# A nanobody on the helix and strand surface of a UPF0225 protein

The surface this nanobody covers is made of a helix, several strands and nearby loops of the UPF0225 protein ASF90_15205, from Pseudomonadota. All structures and outcomes here are computed rather than measured.

Target sequence: MANSASTDPCPCGRPADYARCCGLYHAGAAAPDAETLMRSRYSAYVRRDVDYLLASWHPSTRPAELSLDEGGRTTWLGLTIQRASVTGEDTAEVVFLARYRIGGGSAVRMTEHSRFVREDGRWHYLDAR

Starting nanobody: QVKLEESGGGLVQAGGSLRLSCAASGSIRNIDKMGWFRQAPGKEREFVADIRSGGMVTYYADSVKGRFTIYRDNYKNTVYLQMNSLKPEDTAVYYCNAKGRRSGYDYWGQGTQVTVSS

Folding the sequences together gives this model.
Amino acid sequence: MANSASTDPCPCGRPADYARCCGLYHAGAAAPDAETLMRSRYSAYVRRDVDYLLASWHPSTRPAELSLDEGGRTTWLGLTIQRASVTGEDTAEVVFLARYRIGGGSAVRMTEHSRFVREDGRWHYLDAR
Amino acid sequence: QVKLEESGGGLVQAGGSLRLSCAASGSIRNIDKMGWFRQAPGKEREFVADIRSGGMVTYYADSVKGRFTIYRDNYKNTVYLQMNSLKPEDTAVYYCNAKGRRSGYDYWGQGTQVTVSS
Repeated sequence: MANSASTDPCPCGRPADYARCCGLYHAGAAAPDAETLMRSRYSAYVRRDVDYLLASWHPSTRPAELSLDEGGRTTWLGLTIQRASVTGEDTAEVVFLARYRIGGGSAVRMTEHSRFVREDGRWHYLDAR
Repeated sequence: QVKLEESGGGLVQAGGSLRLSCAASGSIRNIDKMGWFRQAPGKEREFVADIRSGGMVTYYADSVKGRFTIYRDNYKNTVYLQMNSLKPEDTAVYYCNAKGRRSGYDYWGQGTQVTVSS
């Protein structure tokens, strides 16, 4: 029987299955730019992949621990990248909108203006401005 | 200058739910995290939960894990605390708190009473 993994759309919103999209970065590939890193981090939130979120966080701003959705009540509704810009040789910024719902509540919107830095060939999330 | 306005407190039976809201205004770009503390009569104010301004980072006191959920709507500059499976020991005044990014100053709301009857 064929493996049905190809029917698993990537949460990040790009038109590809997870395994051929953010799954590559979750498995170790370096994201080629800050937008791709941001999309991979969104997918990690959806999948509750704490290890990836911490590993992709710049060490200078990385939280000591991260708890994700311990009650299982968060439903992610989508990601829109509003702007991505290179700000230096190894720096970039991404403005995004993520939508989610807690329990049966109304959708809420999270916008963030995120900064990213590249070190040793790999992009990392730095912080929100 | 940050101003915090709480709402959503009240009286509820044990096992019930309430949602607290805290709307922030003013110099909100300087806020590192927002959250909730509570103070029961005769006790010290204690941490309940907070959410950092970036990365959806949340922390909870052990006594509320699995029952309370903190989340944020950035368009409304509002942080919510969804409180489920409430117990009489959750009875307290709940205060919204915001911590400044560089100054270390705390900003506090006026508080909203939550009373859980048995």

Numbering is sequential along each chain, with no antibody scheme. At the start, the binder's CDR2 loop lies against target Tyr45, Trp57 and Trp76, while its framework residues 69 to 75 meet the strands carrying target Tyr100 and Arg109. Each step is made on the running best and compared with it.

## The CDR loops

What are M56Y and R101V together likely to do to binding? Likely diminish it greatly, as no reliable complex is predicted. Binder Met56 starts against target Tyr45, Trp76, Tyr100 and Met110, while Arg101 in CDR3 only grazes target Ala128. A rigid, polar-tipped tyrosine may suit methionine's hydrophobic pocket poorly, but the substitutions cannot be judged separately. Both are dropped.

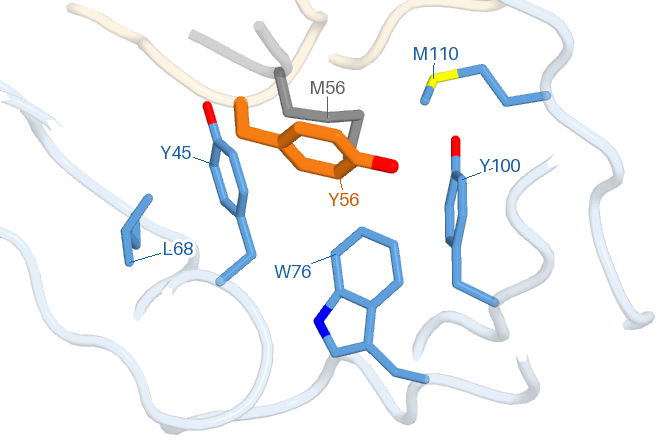
M56Y beside target Tyr45, Trp76, Tyr100 and Met110, with the old side chain gray, the new one orange and target residues blue. In every panel, a dashed line is a polar contact in that particular model; some don't hold up in repeat predictions, and the text doesn't count them.

Would Y59N be a predicted gain or loss for binding? Neither one. Binder Tyr59 rests on target Glu65 and hydrogen-bonds to its backbone, whereas the shorter asparagine makes no lasting contact. Those interactions therefore seem dispensable, and the starting design remains the running best.

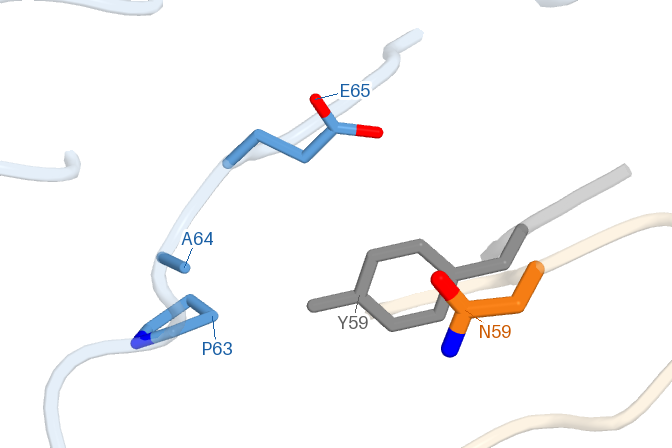
Y59N beside target Pro63, Ala64 and Glu65.

What verdict would you give G54Y? Favourable; predicted binding goes up. Binder Gly54 only brushes target Glu112, Tyr125 and Ala128. Tyrosine lies against target Tyr125, Asp127 and Ala128, and covering that surface plausibly explains the gain. G54Y enters the running best.

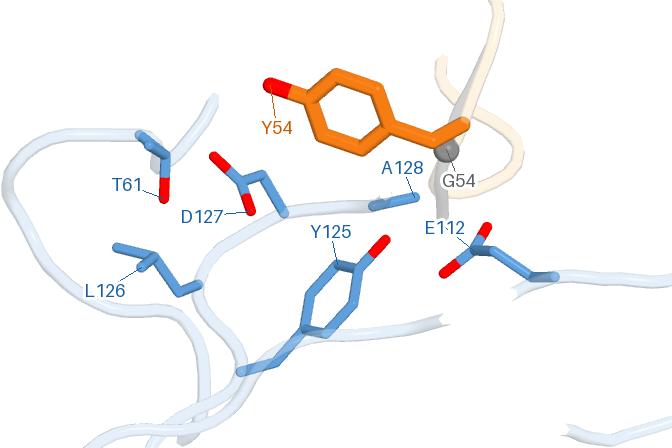
G54Y near target Glu112, Tyr125, Asp127 and Ala128.

What are S53R and M56W likely to do? Likely diminish binding. Binder Ser53 has no stable contact, and arginine only skims target Ala128 and Arg129. Tryptophan meets the same target residues as methionine: Tyr45, Trp76 and Met110. Binder Tyr59 regains contact with target Glu65, but binder Asn74 loses its backbone hydrogen bond to target Arg109. The added bulk may shift the framework for little return, and the pair is discarded.

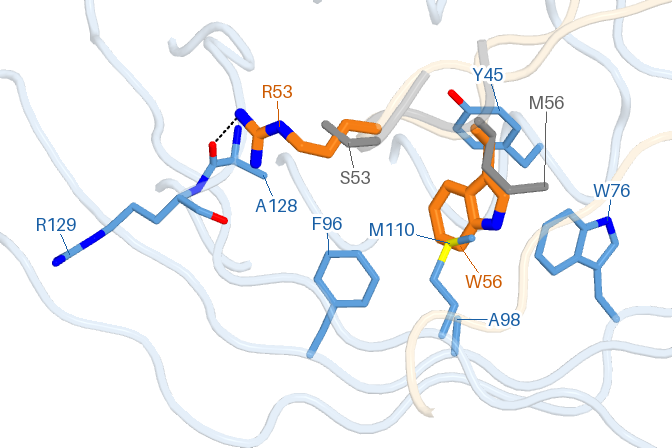
M56W and S53R with target Tyr45, Trp76, Met110, Ala128 and Arg129.

## The patch around target Tyr45 and Tyr125

Would G55Y be a gain or a loss? A large predicted loss, with no dependable binding pose. The backbone of binder Gly55 hydrogen-bonds to target Tyr45 and Glu112. So close to the surface, a bulky ring may not fit without disturbing those bonds. Glycine stays.

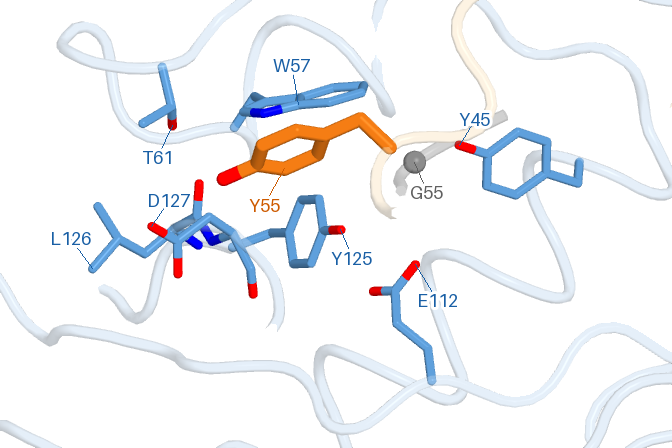
G55Y laid onto the earlier design's pose, near target Tyr45, Glu112 and Tyr125.

What verdict would you give R52E, Y54F and V57I together? Unfavourable; predicted binding falls sharply, and the model cannot place the binder with confidence. Beforehand, binder Arg52 lightly touches target Thr61 and Pro63, Tyr54 covers the Tyr125 patch, and Val57 sits against target Trp57 and Pro63. A reversed charge, a missing hydroxyl and an extra carbon arrive at once, so this step cannot apportion blame. None is kept.

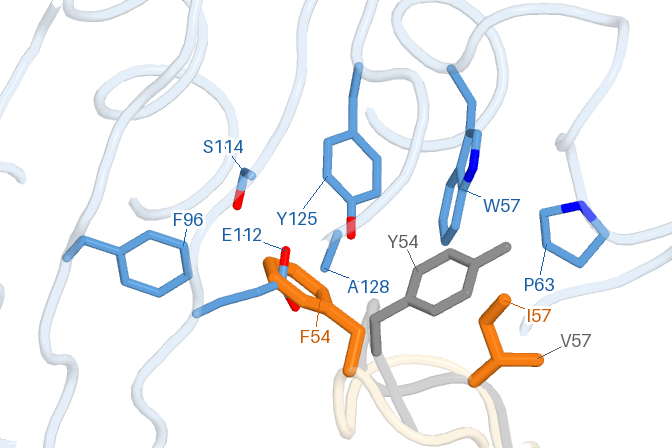
Y54F and V57I laid onto the earlier design's pose, near target Trp57, Pro63, Tyr125 and Ala128.

What is Y54F alone likely to do? Likely diminish binding greatly, again leaving the pose uncertain. This substitution is enough to account for the previous result. Phenylalanine keeps the ring that lies against target Tyr125, Asp127 and Ala128, and the lost hydroxyl has no evident hydrogen bond, so the contacts do not explain the drop. Tyrosine stays.

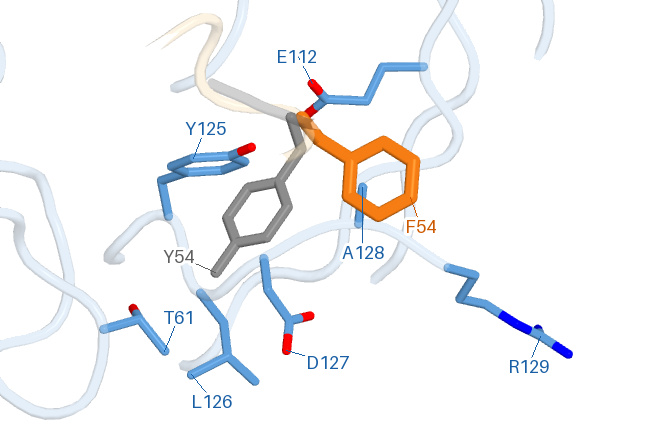
Y54F laid onto the earlier design's pose, near target Tyr125, Asp127 and Ala128.

Would G55K with Y59T be a gain or a loss? A large predicted loss, without a convincing complex. Binder Tyr59 only grazes target Pro63, Ala64 and Glu65, so suspicion falls on lysine. It puts a long, positive side chain where the binder's backbone bonds to target Tyr45 and Glu112, although its effect is not isolated. Both are dropped.

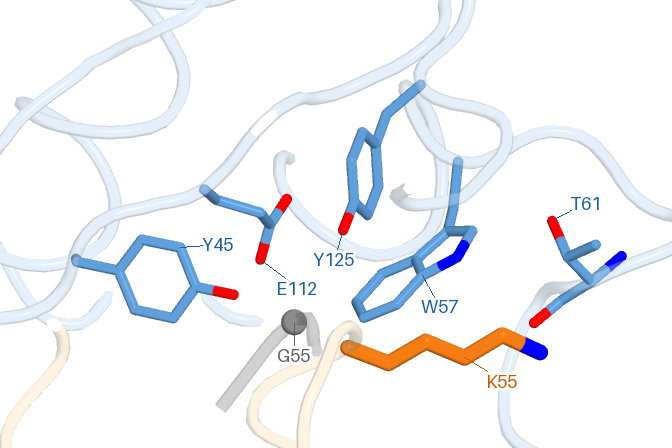
G55K laid onto the earlier design's pose, near target Tyr45, Glu112 and Tyr125.

What verdict would you give Y54K with M56L? Unfavourable; predicted binding goes far down, and the binder's placement is unreliable. Lysine removes the ring from the target's Tyr125 patch, while branched leucine may adapt less well than methionine to target Tyr45, Trp76 and Met110. Either could be responsible, and neither is kept.

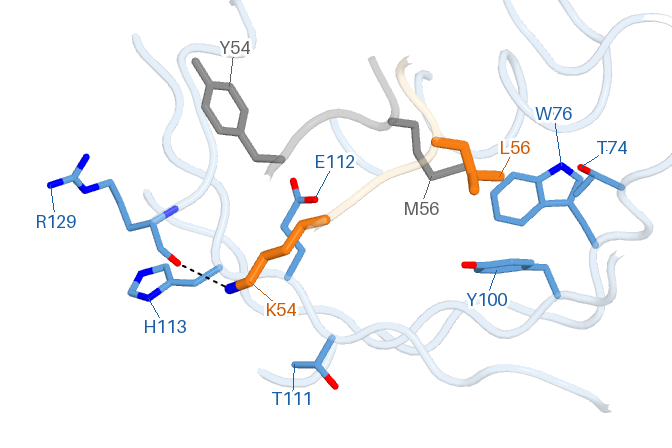
Y54K and M56L with target Trp76, Tyr100, Glu112 and Arg129.

What is Y54S likely to do? Likely diminish binding greatly, with no trustworthy pose. Serine retains a hydroxyl but cannot cover target Tyr125, Asp127 and Ala128 as tyrosine does. Size is an incomplete explanation, since the starting design binds in the model with glycine here. The running best is unchanged.

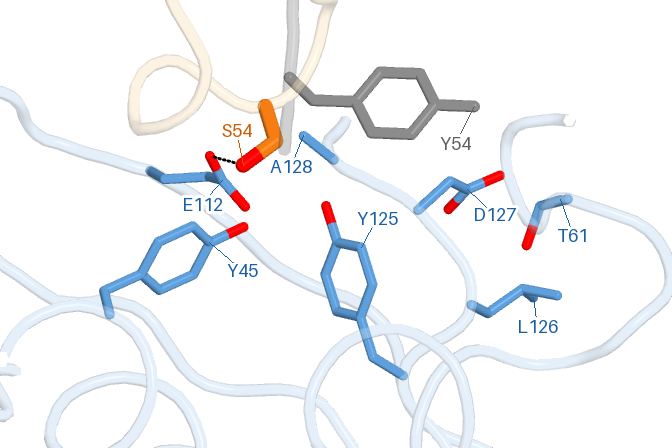
Y54S near target Tyr125, Asp127 and Ala128.

Would Y54L, G55Q and Y59R together be a gain or a loss? A large predicted loss, and the complex is again uncertain. Leucine replaces the ring beside target Tyr125, glutamine adds a neutral side chain by target Tyr45 and Glu112, and arginine alters a marginal contact near target Glu65. Losing binder Tyr54 could suffice, so little is learned about the other two. All are discarded.

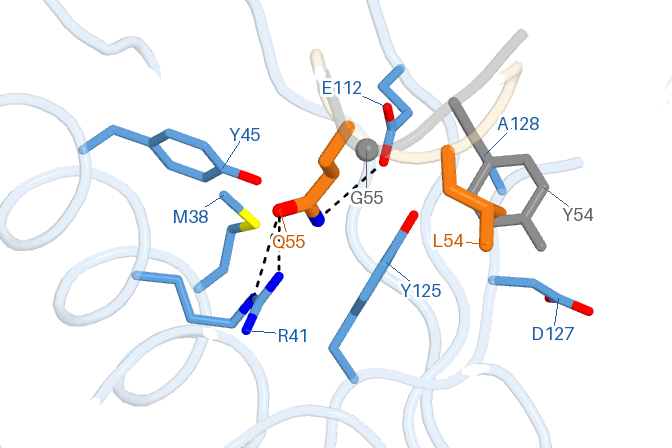
G55Q and Y54L with target Arg41, Tyr45, Glu112 and Tyr125.

## CDR2 from residue 52 to 59

What verdict would you give G55E, M56W and Y59F together? Favourable; predicted binding goes up. Binder Glu55 keeps glycine's backbone bond to target Glu112, forms a salt bridge with target Arg41, hydrogen-bonds to Tyr45 and lies against Tyr45 and Tyr125. These interactions may offset its closeness to the like-charged Glu112. Binder Trp56 retains methionine's partners and also reaches target Phe96, Ala98 and Tyr100, while Phe59, like tyrosine, hardly touches target Glu65.

Elsewhere, binder Arg72 and Asn74 now meet target Met110, and binder Tyr54 leaves the Tyr125 patch. The salt bridge and fuller pocket are plausible causes of the gain, but neither is isolated. All three substitutions join the running best.

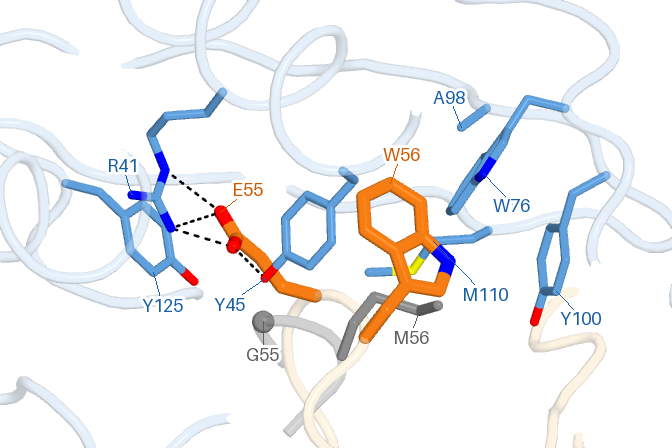
M56W and G55E with target Arg41, Tyr45, Trp76, Tyr100, Met110 and Tyr125.

What are S53R and Y54G likely to do? Likely enhance binding. Binder Arg53 hydrogen-bonds to the backbone of target Arg129, where serine had no regular partner. Binder Tyr54, by now resting on target Trp57, gives way to a glycine that just brushes target Glu112, Tyr125 and Ala128, and binder Arg72 loses contact with target Met110. With Glu55 present the ring may be unnecessary, and glycine may free the loop to position arginine. Credit belongs to the pair, and both are carried forward.

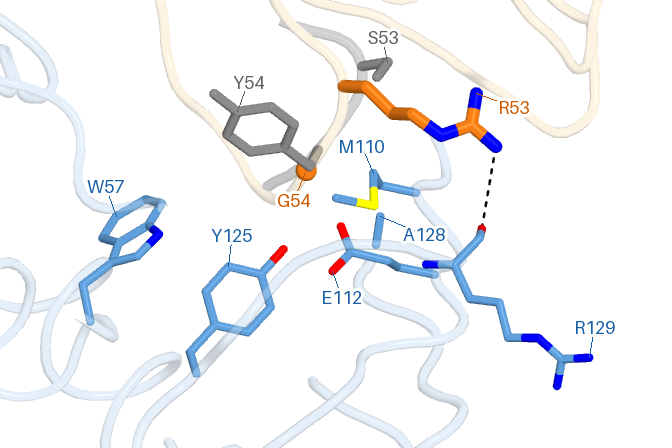
Y54G and S53R with target Trp57, Tyr125, Ala128 and Arg129.

Would F59Y be a predicted gain or loss? Neither one. Phenylalanine skims target Glu65, and tyrosine only skims Pro63 and Glu65. Binder Arg53 gains contact with target Ala128 as binder Val57 loses it with target Leu66. Position 59 again seems peripheral, and phenylalanine stays.

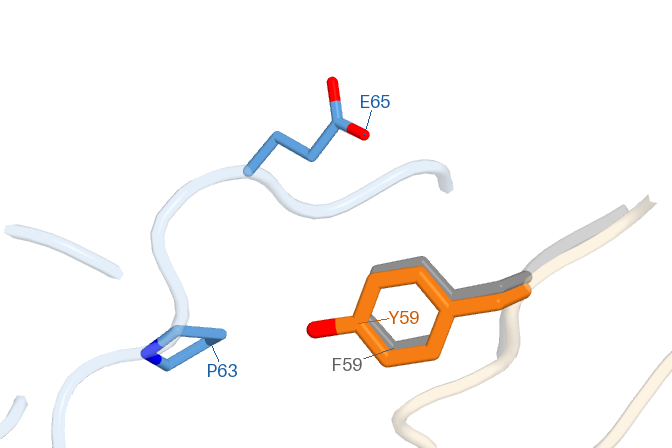
F59Y beside target Pro63 and Glu65.

What verdict would you give R52K, W56L and F59T together? Unfavourable; predicted binding drops sharply. Binder Lys52 loses arginine's hydrogen bond to the backbone of target Thr61, and Thr59 gives up a faint contact with target Glu65. Of tryptophan's target partners, Leu56 keeps only Trp76 and Met110. An underfilled pocket and the missing bond are likely contributors, though they cannot be separated. None is kept.

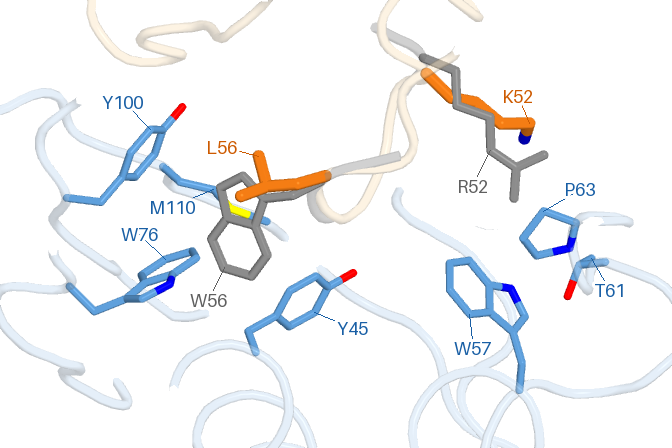
W56L and R52K with target Tyr45, Thr61, Trp76, Tyr100 and Met110.

## The whole interface

The best design differs from the start by S53R, G55E, M56W and Y59F, with glycine restored at 54. It is predicted to bind far better, through a confidently modelled interface.

Final nanobody: QVKLEESGGGLVQAGGSLRLSCAASGSIRNIDKMGWFRQAPGKEREFVADIRRGEWVTFYADSVKGRFTIYRDNYKNTVYLQMNSLKPEDTAVYYCNAKGRRSGYDYWGQGTQVTVSS

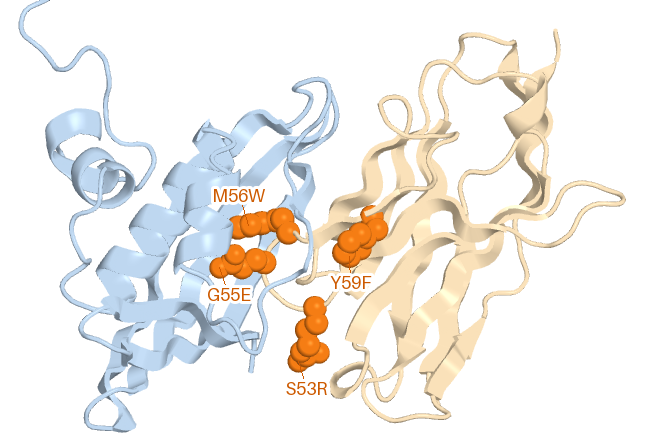
The final complex, with the target pale blue, the binder pale orange and side chains that differ from the start as orange spheres.

The predictions favour an acidic side chain at binder position 55, facing target Arg41 and Tyr45, together with tryptophan at 56 in the pocket lined by target Trp76, Phe96, Tyr100 and Met110. Around them, arginines at 52 and 53 bond to the target's backbone, and hydrophobic Val57 meets target Trp57 and Leu66. The framework, never varied here, contributes Tyr71 against target Tyr100, Ile102 and Val108, Tyr75 against target Arg109, and backbone hydrogen bonds from Arg72 and Asn74.

Context matters: Trp56 and Arg53 fare worse in an earlier loop, and position 54 favours tyrosine beside Gly55 but accepts glycine between Arg53 and Glu55. Position 59 appears to matter little. The predictions argue against phenylalanine or serine at 54 beside Gly55, and against tyrosine at 55. Less firmly, because they appear only in combinations, they discourage lysine or glutamine at 55, leucine or tyrosine at 56, and replacing Arg52.